# Trying substitutions in a nanobody against a Saprospiraceae protein

The target is the cyclo-malto-dextrinase C-terminal domain-containing protein from Saprospiraceae bacterium.

Target sequence: MTQFLPTDGVYAYARFDASGTVLVFMNVNDKPVSFDTKRFAERMTGFTKAKNVETDAVINDLSKISLEKHQTLVLELIR

Starting nanobody (VHH), numbered sequentially along the chain: QVQLVESGGGLVQAGGSLRLSCGASGTTSPIDVMGWYRQASGKQRELVASIFLDGNEAYADSVKGRFTISRDNAKNTVYLQMNSLKPEDTAVYYCKALQIIRVRRYDYWGQGTQVTVSS

In silico complex, binder last:
């Protein structure tokens, strides 16, 4: 489990084990946000895409994440 | 199946305090995020506060400095201490749990508890 400091109203949390690596992002702002993922590289390096575990949508560009107002996004990282 | 039971709502005068509790049952696995959302009459449900398994706390701007979220892992219970309450805090407060098991996401909601702040 990796703890990331909140920045600009975005909290991040990582969970990983033999089943895989999951990132959780939460936007506490009253507005949408977009942010680059450089500060999360510790757990994202080596992965090329992610799957939204709620919708099964695949994200092919991990360089930037967009969140709606108060969204909690859960991503399974994929090599 | 995770079940969430809220308590502690009620009527309070402006400037007063309330403490909400939410107990989770029906699982032996960790719950990754627990927290509170609220919905005022005629408005969309909004985030109030969340607490993560790693202990980090997240707060909406409208409640920062007034509300404190905490969790008791032994009881699988989350609390919301609400101080300096204002009439605009009047809403139904819902407990929320997010659990990750084997890279799967599970979301659970409580039934809600009414908080009414009179002026």
């Amino acid at each position: 489990m990796t703890q990331f400091l909140p920045t600009d109203g975005v909290y991040a949390y990582a969970r990983f084990d033999a089943s895989g690596t999951v990132l959780v992002f939460m936007n506490v702002n009253d507005k949408p946000v977009s942010f680059d993922t450089k500060r999360f590289a510790e757990r994202m390096t080596g992965f090329t895409k992610a799957k939204n575990v709620e919708t099964d949508a695949v994200i092919n560009d991990l360089s930037k994440i967009s969140l709606e107002k108060h969204q909690t996004l859960v991503l399974e990282l994929i090599r | 199946q995770v079940q969430l039971v809220e308590s502690g709502g009620g009527l309070v005068q402006a400037g007063g305090s309330l403490r909400l509790s939410c107990g989770a049952s029906g699982t032996t696995s960790p719950i990754d995020v627990m927290g509170w959302y609220r919905q005022a009459s005629g408005k969309q449900r909004e985030l109030v506060a969340s607490i993560f398994l790693d202990g980090n706390e997240a707060y909406a701007d409208s409640v920062k400095g007034r509300f404190t979220i905490s969790r008791d892992n032994a009881k699988n219970t989350v609390y919301l201490q609400m101080n300096s309450l204002k009439p605009e805090d009047t809403a139904v407060y819902y407990c929320k749990a997010l659990q990750i098991i084997r890279v799967r996401r599970y979301d659970y909601w409580g039934q809600g508890t009414q908080v009414t702040v009179s002026s």

All structures and effects on binding here are computed, not measured, with each outcome reflecting how a structure prediction model rates the interface.

## Trial 1: A58P and Y106F

In the binder's CDR2 loop, Ala58 only grazes target Met26 and Val28, while Tyr106 in CDR3 has no stable contact. With proline and phenylalanine in their places, predicted affinity increases over the starting design, and this variant becomes the running best.

Pro58 rests against target Tyr11 and Met26, although binder Phe52 loses its own contact with that tyrosine. Phe106 still makes no lasting contact. The proline ring's nonpolar packing is the likelier explanation, but neither substitution is tested alone.

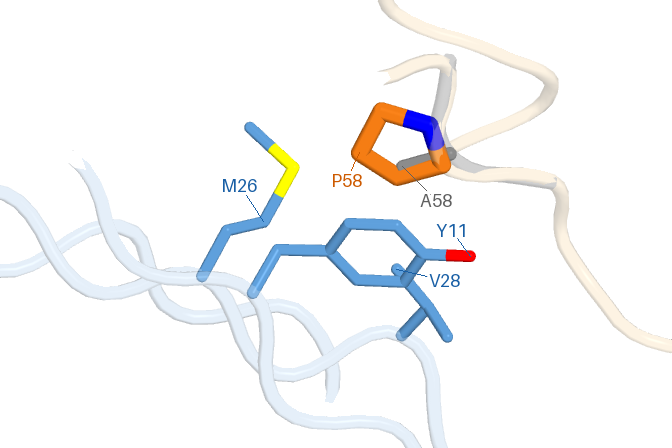
A58P, with the old side chain in gray, the new one in orange, and target Tyr11, Met26 and Val28 in blue. Each close-up shows one of several predicted models, with close polar atoms joined by dashes; a bond that most other predictions lack is treated as absent in the text.

## Trial 2: L53V, N56Q and Y59V

All three positions lie in CDR2. Binder Leu53 sits against target Met1 and Tyr13, Asn56 meets target Gln3 and Tyr11, and Tyr59 brushes target Val28. The combination is predicted to boost binding and is carried forward.

Val53 and Gln56 keep their predecessors' partners, and Val59 remains peripheral. Gln56 adds a hydrogen bond to the backbone of target Ala12, and binder Phe52 regains target Tyr11, though some packing is lost elsewhere. Glutamine is one methylene longer than asparagine, which may bring the backbone within reach.

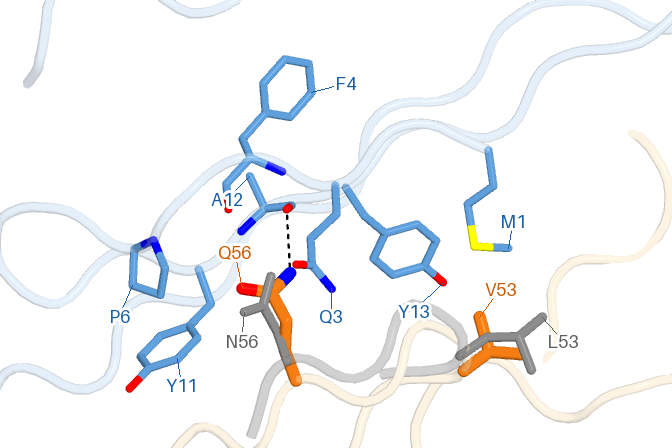
N56Q and L53V with target Met1, Gln3, Tyr11, Ala12 and Tyr13.

## Trial 3: P58S and R105K

Binder Pro58 lies against target Tyr11 and Met26. Arg105 in CDR3 contacts target Val53, Glu54 and Val74, forming a salt bridge with the glutamate and a hydrogen bond to the backbone of target Thr72. Predicted affinity decreases sharply, so the running best stands.

The variant cannot be placed reliably on the target, leaving no contacts to interpret. Lysine keeps the charge but lacks arginine's broad hydrogen-bonding group, and serine gives up proline's nonpolar ring. Either could matter.

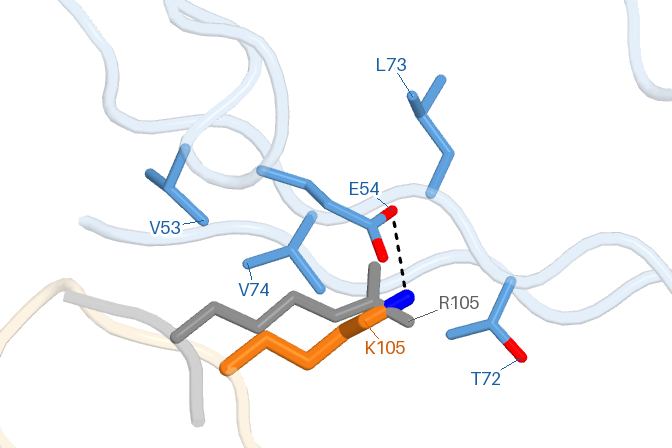
R105K with target Val53, Glu54, Thr72 and Val74.

## Trial 4: D54I, Q56L and P58L

In CDR2, Asp54 touches target Met1 and Tyr13 and hydrogen-bonds to target Gln3. Binder Gln56 bonds to target Ala12, and Pro58 covers target Tyr11 and Met26. Placing branched hydrophobic residues at all three is predicted to diminish binding greatly, and the set is dropped.

The hydrogen bonds from positions 54 and 56 vanish, and Leu58 trades target Tyr11 for Val28. Framework Leu47 also loses its backbone hydrogen bond to target His70. The added nonpolar surface probably cannot repay these polar losses.

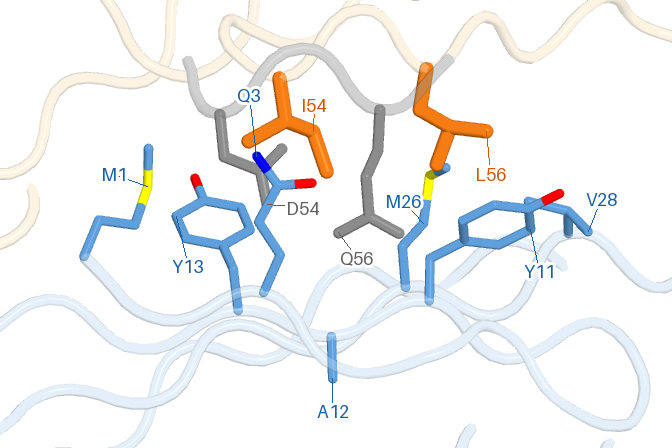
D54I and Q56L with target Met1, Gln3, Tyr11, Ala12 and Tyr13.

## Trial 5: P58E and V103T

Binder Pro58 contacts target Tyr11 and Met26, while Val103 in CDR3 leans on target Val22 and Glu76. The pair brings a large decrease in predicted affinity and is not kept.

No dependable binding orientation emerges. Both substitutions put polar groups near nonpolar target surface, where shedding water may be costly, particularly for a charged glutamate.

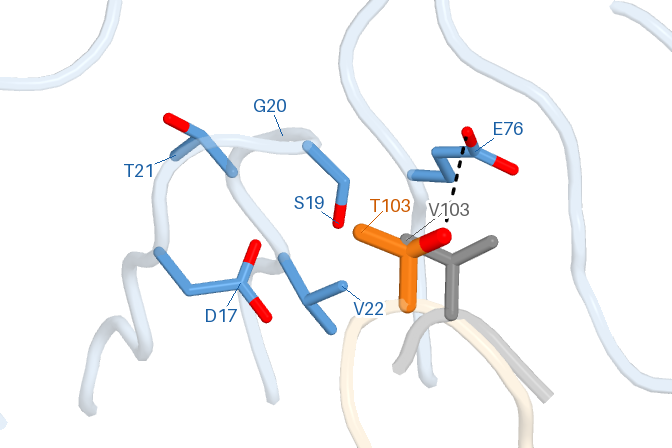
V103T with target Ser19, Gly20, Val22 and Glu76.

## Trial 6: D32K, V53P and V103M

Asp32 in CDR1 forms a salt bridge with target Arg15 and a hydrogen bond with target Tyr13. Binder Val53 touches target Met1 and Tyr13, and Val103 touches target Val22 and Glu76. Predicted affinity falls far below that of the running best, which stays.

Lys32 puts a positive charge beside target Arg15, and binder Ile100 loses its backbone hydrogen bond to that arginine. Pro53 lets go of target Met1, while Met103 spreads onto target Ser19, Gly20 and Thr21. Charge repulsion plausibly contributes, though proline could also distort CDR2.

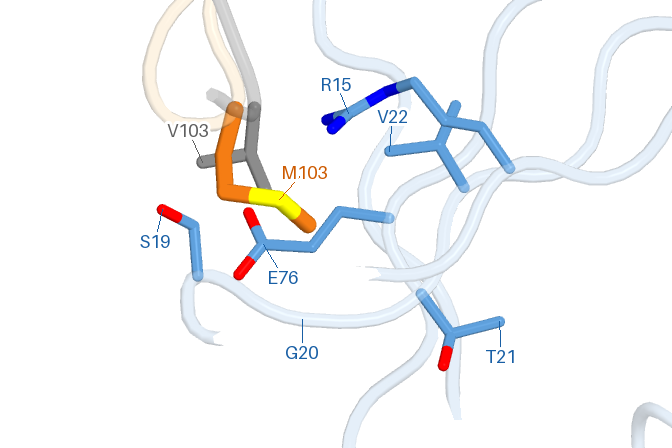
V103M with target Ser19, Gly20, Thr21, Val22 and Glu76.

## Trial 7: L98F

Leu98 in CDR3 sits on the target strand bearing Thr72 and Val74. Phenylalanine here is predicted to diminish binding severely, so leucine stays.

Phe98 touches the same residues, and binder Ile100 even gains target Val22, so the contacts do not explain the result. The larger, flat ring may fit this space less well than a branched side chain.

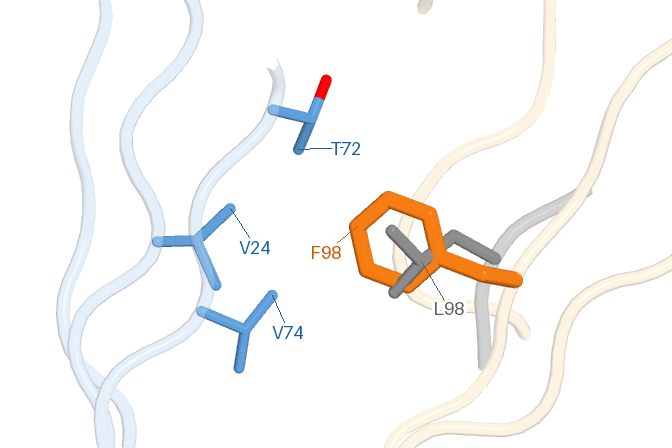
L98F with target Val24, Thr72 and Val74.

## Trial 8: D32S, S50V and F52N

Binder Asp32 engages target Tyr13 and Arg15. In CDR2, Ser50 meets target Met26, and Phe52 spans target Tyr11, Tyr13 and Met26. Predicted affinity decreases steeply, and all three substitutions are discarded.

Each new side chain only skims the target, and binder Val53 and Asp54 also lose target Tyr13. Removing an aromatic ring together with a salt bridge probably loosens this whole region.

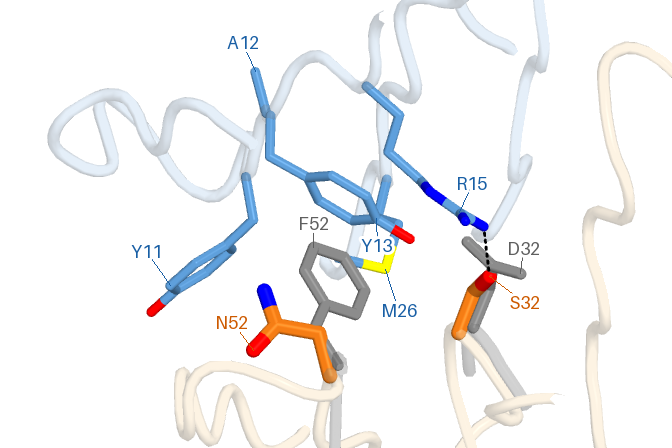
F52N and D32S with target Tyr11, Tyr13, Arg15 and Met26.

## Trial 9: V103L

Binder Val103, which contacts target Val22 and Glu76, becomes the slightly longer leucine. Predicted affinity is essentially unchanged, and the running best retains valine.

Leu103 keeps target Glu76 but loses Val22, suggesting that this particular contact with Val22 is dispensable.

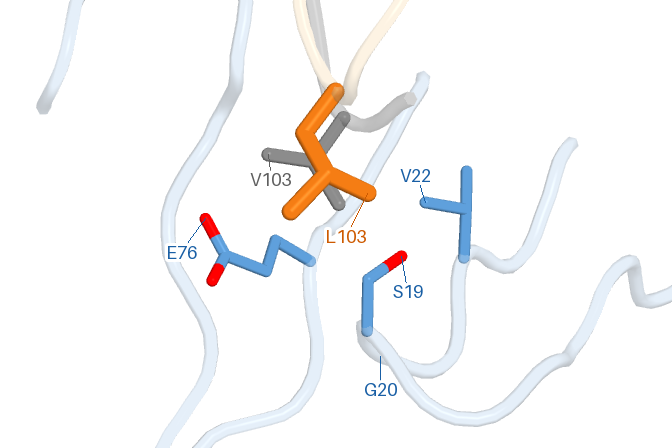
V103L with target Ser19, Gly20, Val22 and Glu76.

## Trial 10: F52V and D54H

Binder Phe52 lies across target Tyr11, Tyr13 and Met26, and nearby Asp54 hydrogen-bonds to target Gln3. With valine and histidine there, predicted affinity decreases, and neither is adopted.

Val52 reaches only target Tyr13. His54 preserves the aspartate's packing but not its hydrogen bonds, and binder Leu47 and Ser50 both lose target Met26. Valine is hydrophobic but may be too small to replace the ring, although the histidine could share the blame.

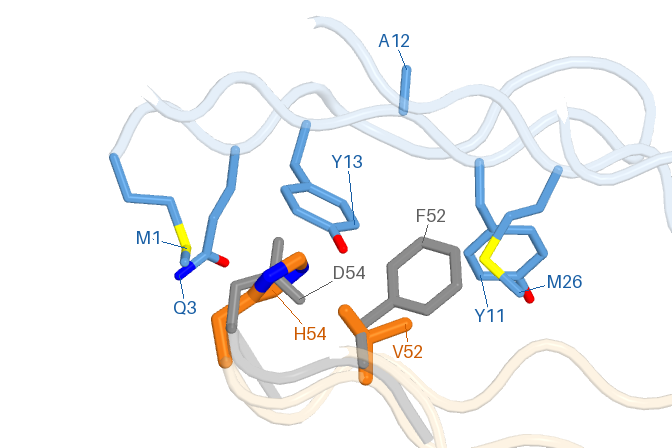
D54H and F52V with target Gln3, Tyr11, Tyr13 and Met26.

## Trial 11: V53L

This substitution restores the starting leucine at binder position 53, where valine touches target Met1 and Tyr13. Predicted binding holds about level, so valine remains.

Leu53 contacts only target Met1. The position appears to accept either residue, which suggests that the gain in trial 2 owes more to N56Q, Y59V or both.

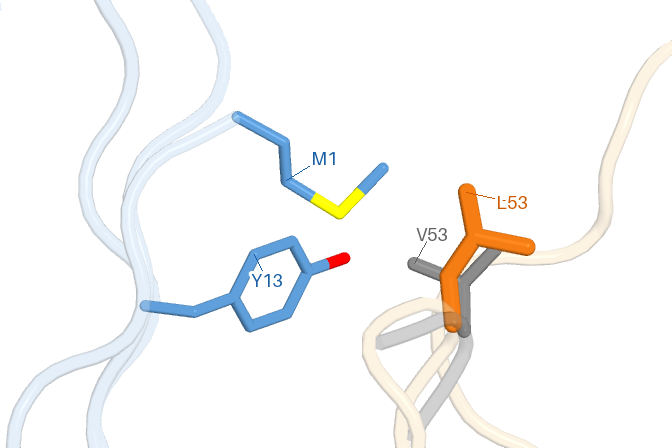
V53L with target Met1 and Tyr13.

## Trial 12: V53R and I100S

Binder Val53 adjoins target Met1 and Tyr13. Ile100 in CDR3 rests on target Val74 and makes a backbone hydrogen bond to target Arg15. Together the substitutions are predicted to diminish binding greatly, and they are set aside.

The modelled complex is too uncertain to read. A long, charged arginine and a small, polar serine may both be poor replacements for aliphatic packing.

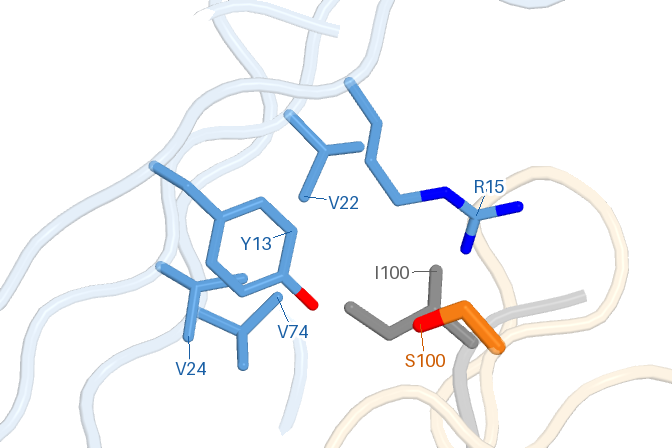
I100S, with the variant laid onto the earlier design's pose, beside target Arg15, Val22, Val24 and Val74.

## Trial 13: E57D, P58M and I100L

Glu57 in CDR2 makes only glancing contact with target Tyr11, and neighbouring Pro58 sits against target Tyr11 and Met26. Binder Ile100 engages target Arg15 and Val74. A large decrease in predicted affinity leaves the running best in place.

No trustworthy arrangement is found, so contacts offer no explanation. Charge and nonpolar character are preserved, which points tentatively to side-chain shape or the loss of proline's rigidity.

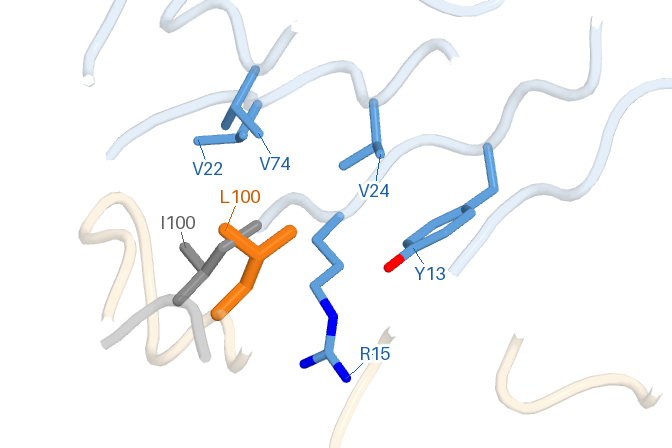
I100L with target Tyr13, Arg15, Val22, Val24 and Val74.

## Trial 14: D32T

Threonine replaces binder Asp32, which hydrogen-bonds to target Tyr13 and pairs its charge with target Arg15. Predicted affinity increases, making this the running best.

Thr32 gives up both polar interactions and instead nestles against target Tyr13. In CDR3, Arg102 gains a backbone hydrogen bond to target Arg15 and contact with target Ser19, while Ile100 picks up target Val22. Threonine's methyl group may suit the tyrosine ring, and releasing the target's arginine may free it to engage CDR3. A salt bridge is not always the most favorable use of a position.

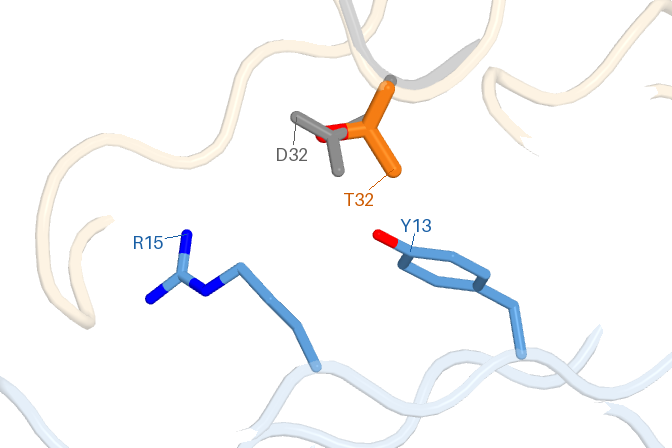
D32T with target Tyr13 and Arg15.

## Trial 15: F52N and D54W

Binder Phe52 now contacts target Tyr11, Tyr13, Val24 and Met26, whereas Asp54 touches only target Tyr13. The pair is predicted to diminish binding drastically and is rejected.

The variant has no reliable placement. Asparagine probably cannot cover the nonpolar patch under position 52, and a bulky tryptophan may crowd its surroundings.

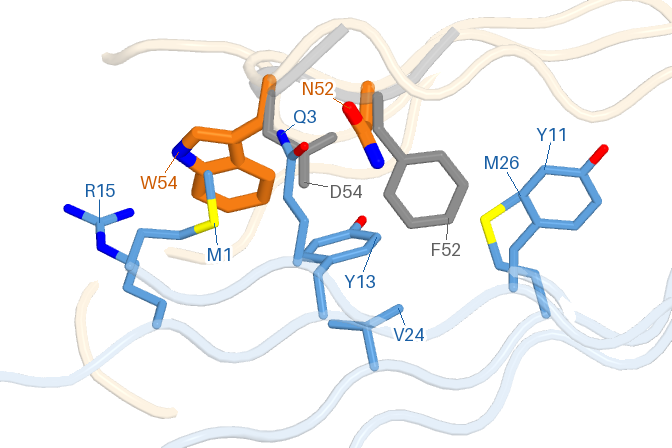
D54W and F52N with target Gln3, Tyr11, Tyr13, Val24 and Met26.

## Trial 16: F52A, D54E and L98F

Binder Phe52 covers the same patch, Asp54 borders target Tyr13, and Leu98 meets target Val74. Predicted affinity decreases by a wide margin, and the running best is retained.

How this variant would sit on the target is unresolved. L98F was already costly alone in an earlier design, and cutting Phe52 back to a methyl group likely adds to the damage. The effect of D54E cannot be separated.

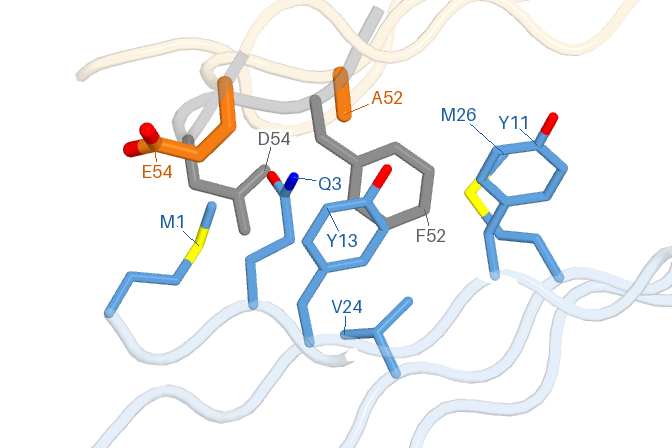
F52A and D54E with target Gln3, Tyr11, Tyr13, Val24 and Met26.

## Trial 17: S50T, P58A and I100T

Binder Ser50 and Pro58 share target Met26, with the proline also reaching target Tyr11. Binder Ile100 contacts target Val22 and Val74 and has a backbone hydrogen bond with target Arg15. These substitutions are predicted to diminish binding strongly, and none is kept.

Thr50 holds on to target Met26, while Ala58 exchanges it for target Val28. Thr100 retains only target Val74, and binder Leu47 loses its bond to target His70. A new backbone hydrogen bond from binder Glu57 to target Tyr11 apparently cannot offset these losses.

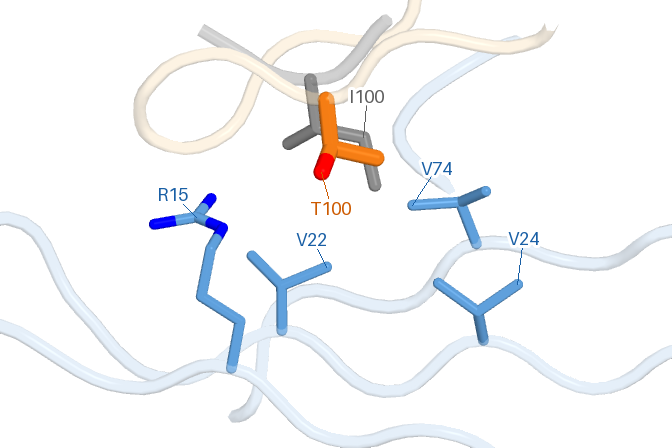
I100T with target Arg15, Val22, Val24 and Val74.

## The resulting design

The overall best is the design from trial 14, carrying D32T, L53V, N56Q, A58P, Y59V and Y106F. Its predicted affinity is far higher than that of the start, and its interface is modelled with confidence.

Final sequence: QVQLVESGGGLVQAGGSLRLSCGASGTTSPITVMGWYRQASGKQRELVASIFVDGQEPVADSVKGRFTISRDNAKNTVYLQMNSLKPEDTAVYYCKALQIIRVRRFDYWGQGTQVTVSS

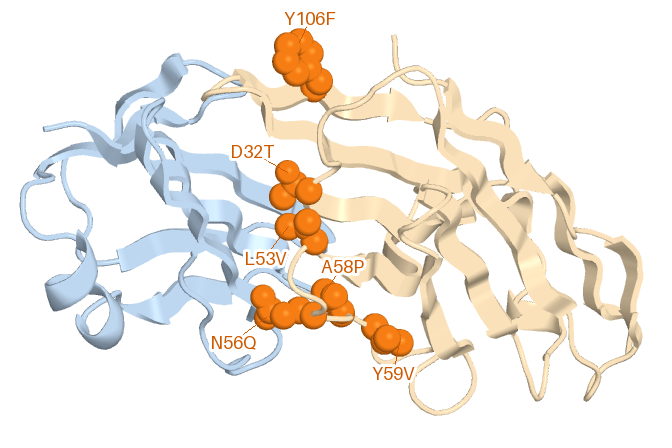
The whole final complex, with the target in pale blue, the binder in pale orange and side chains that differ from the start as orange spheres.

## What this target wants from a binder

The predictions favor close nonpolar packing on the target strands bearing Tyr11, Tyr13, Val24 and Met26. The binder supplies this with aromatic Phe52, compact Pro58 and Thr32, which is preferred over a salt-bridging aspartate. Hydrogen bonds from binder Gln56 to target Ala12 and from framework Leu47 to target His70 accompany that packing.

In CDR3, the favored design sets aliphatic Leu98 and Ile100 against target Val74, makes backbone hydrogen bonds from positions 100 and 102 to target Arg15, and pairs Arg105 with target Glu54. Binder positions 53 and 103 accept valine or leucine about equally.

The clearest substitution to avoid is phenylalanine at binder position 98. The predictions also disfavor variants that shrink Phe52, replace Pro58, Ile100 or Arg105, or put lysine beside target Arg15, although that evidence comes only from combined substitutions.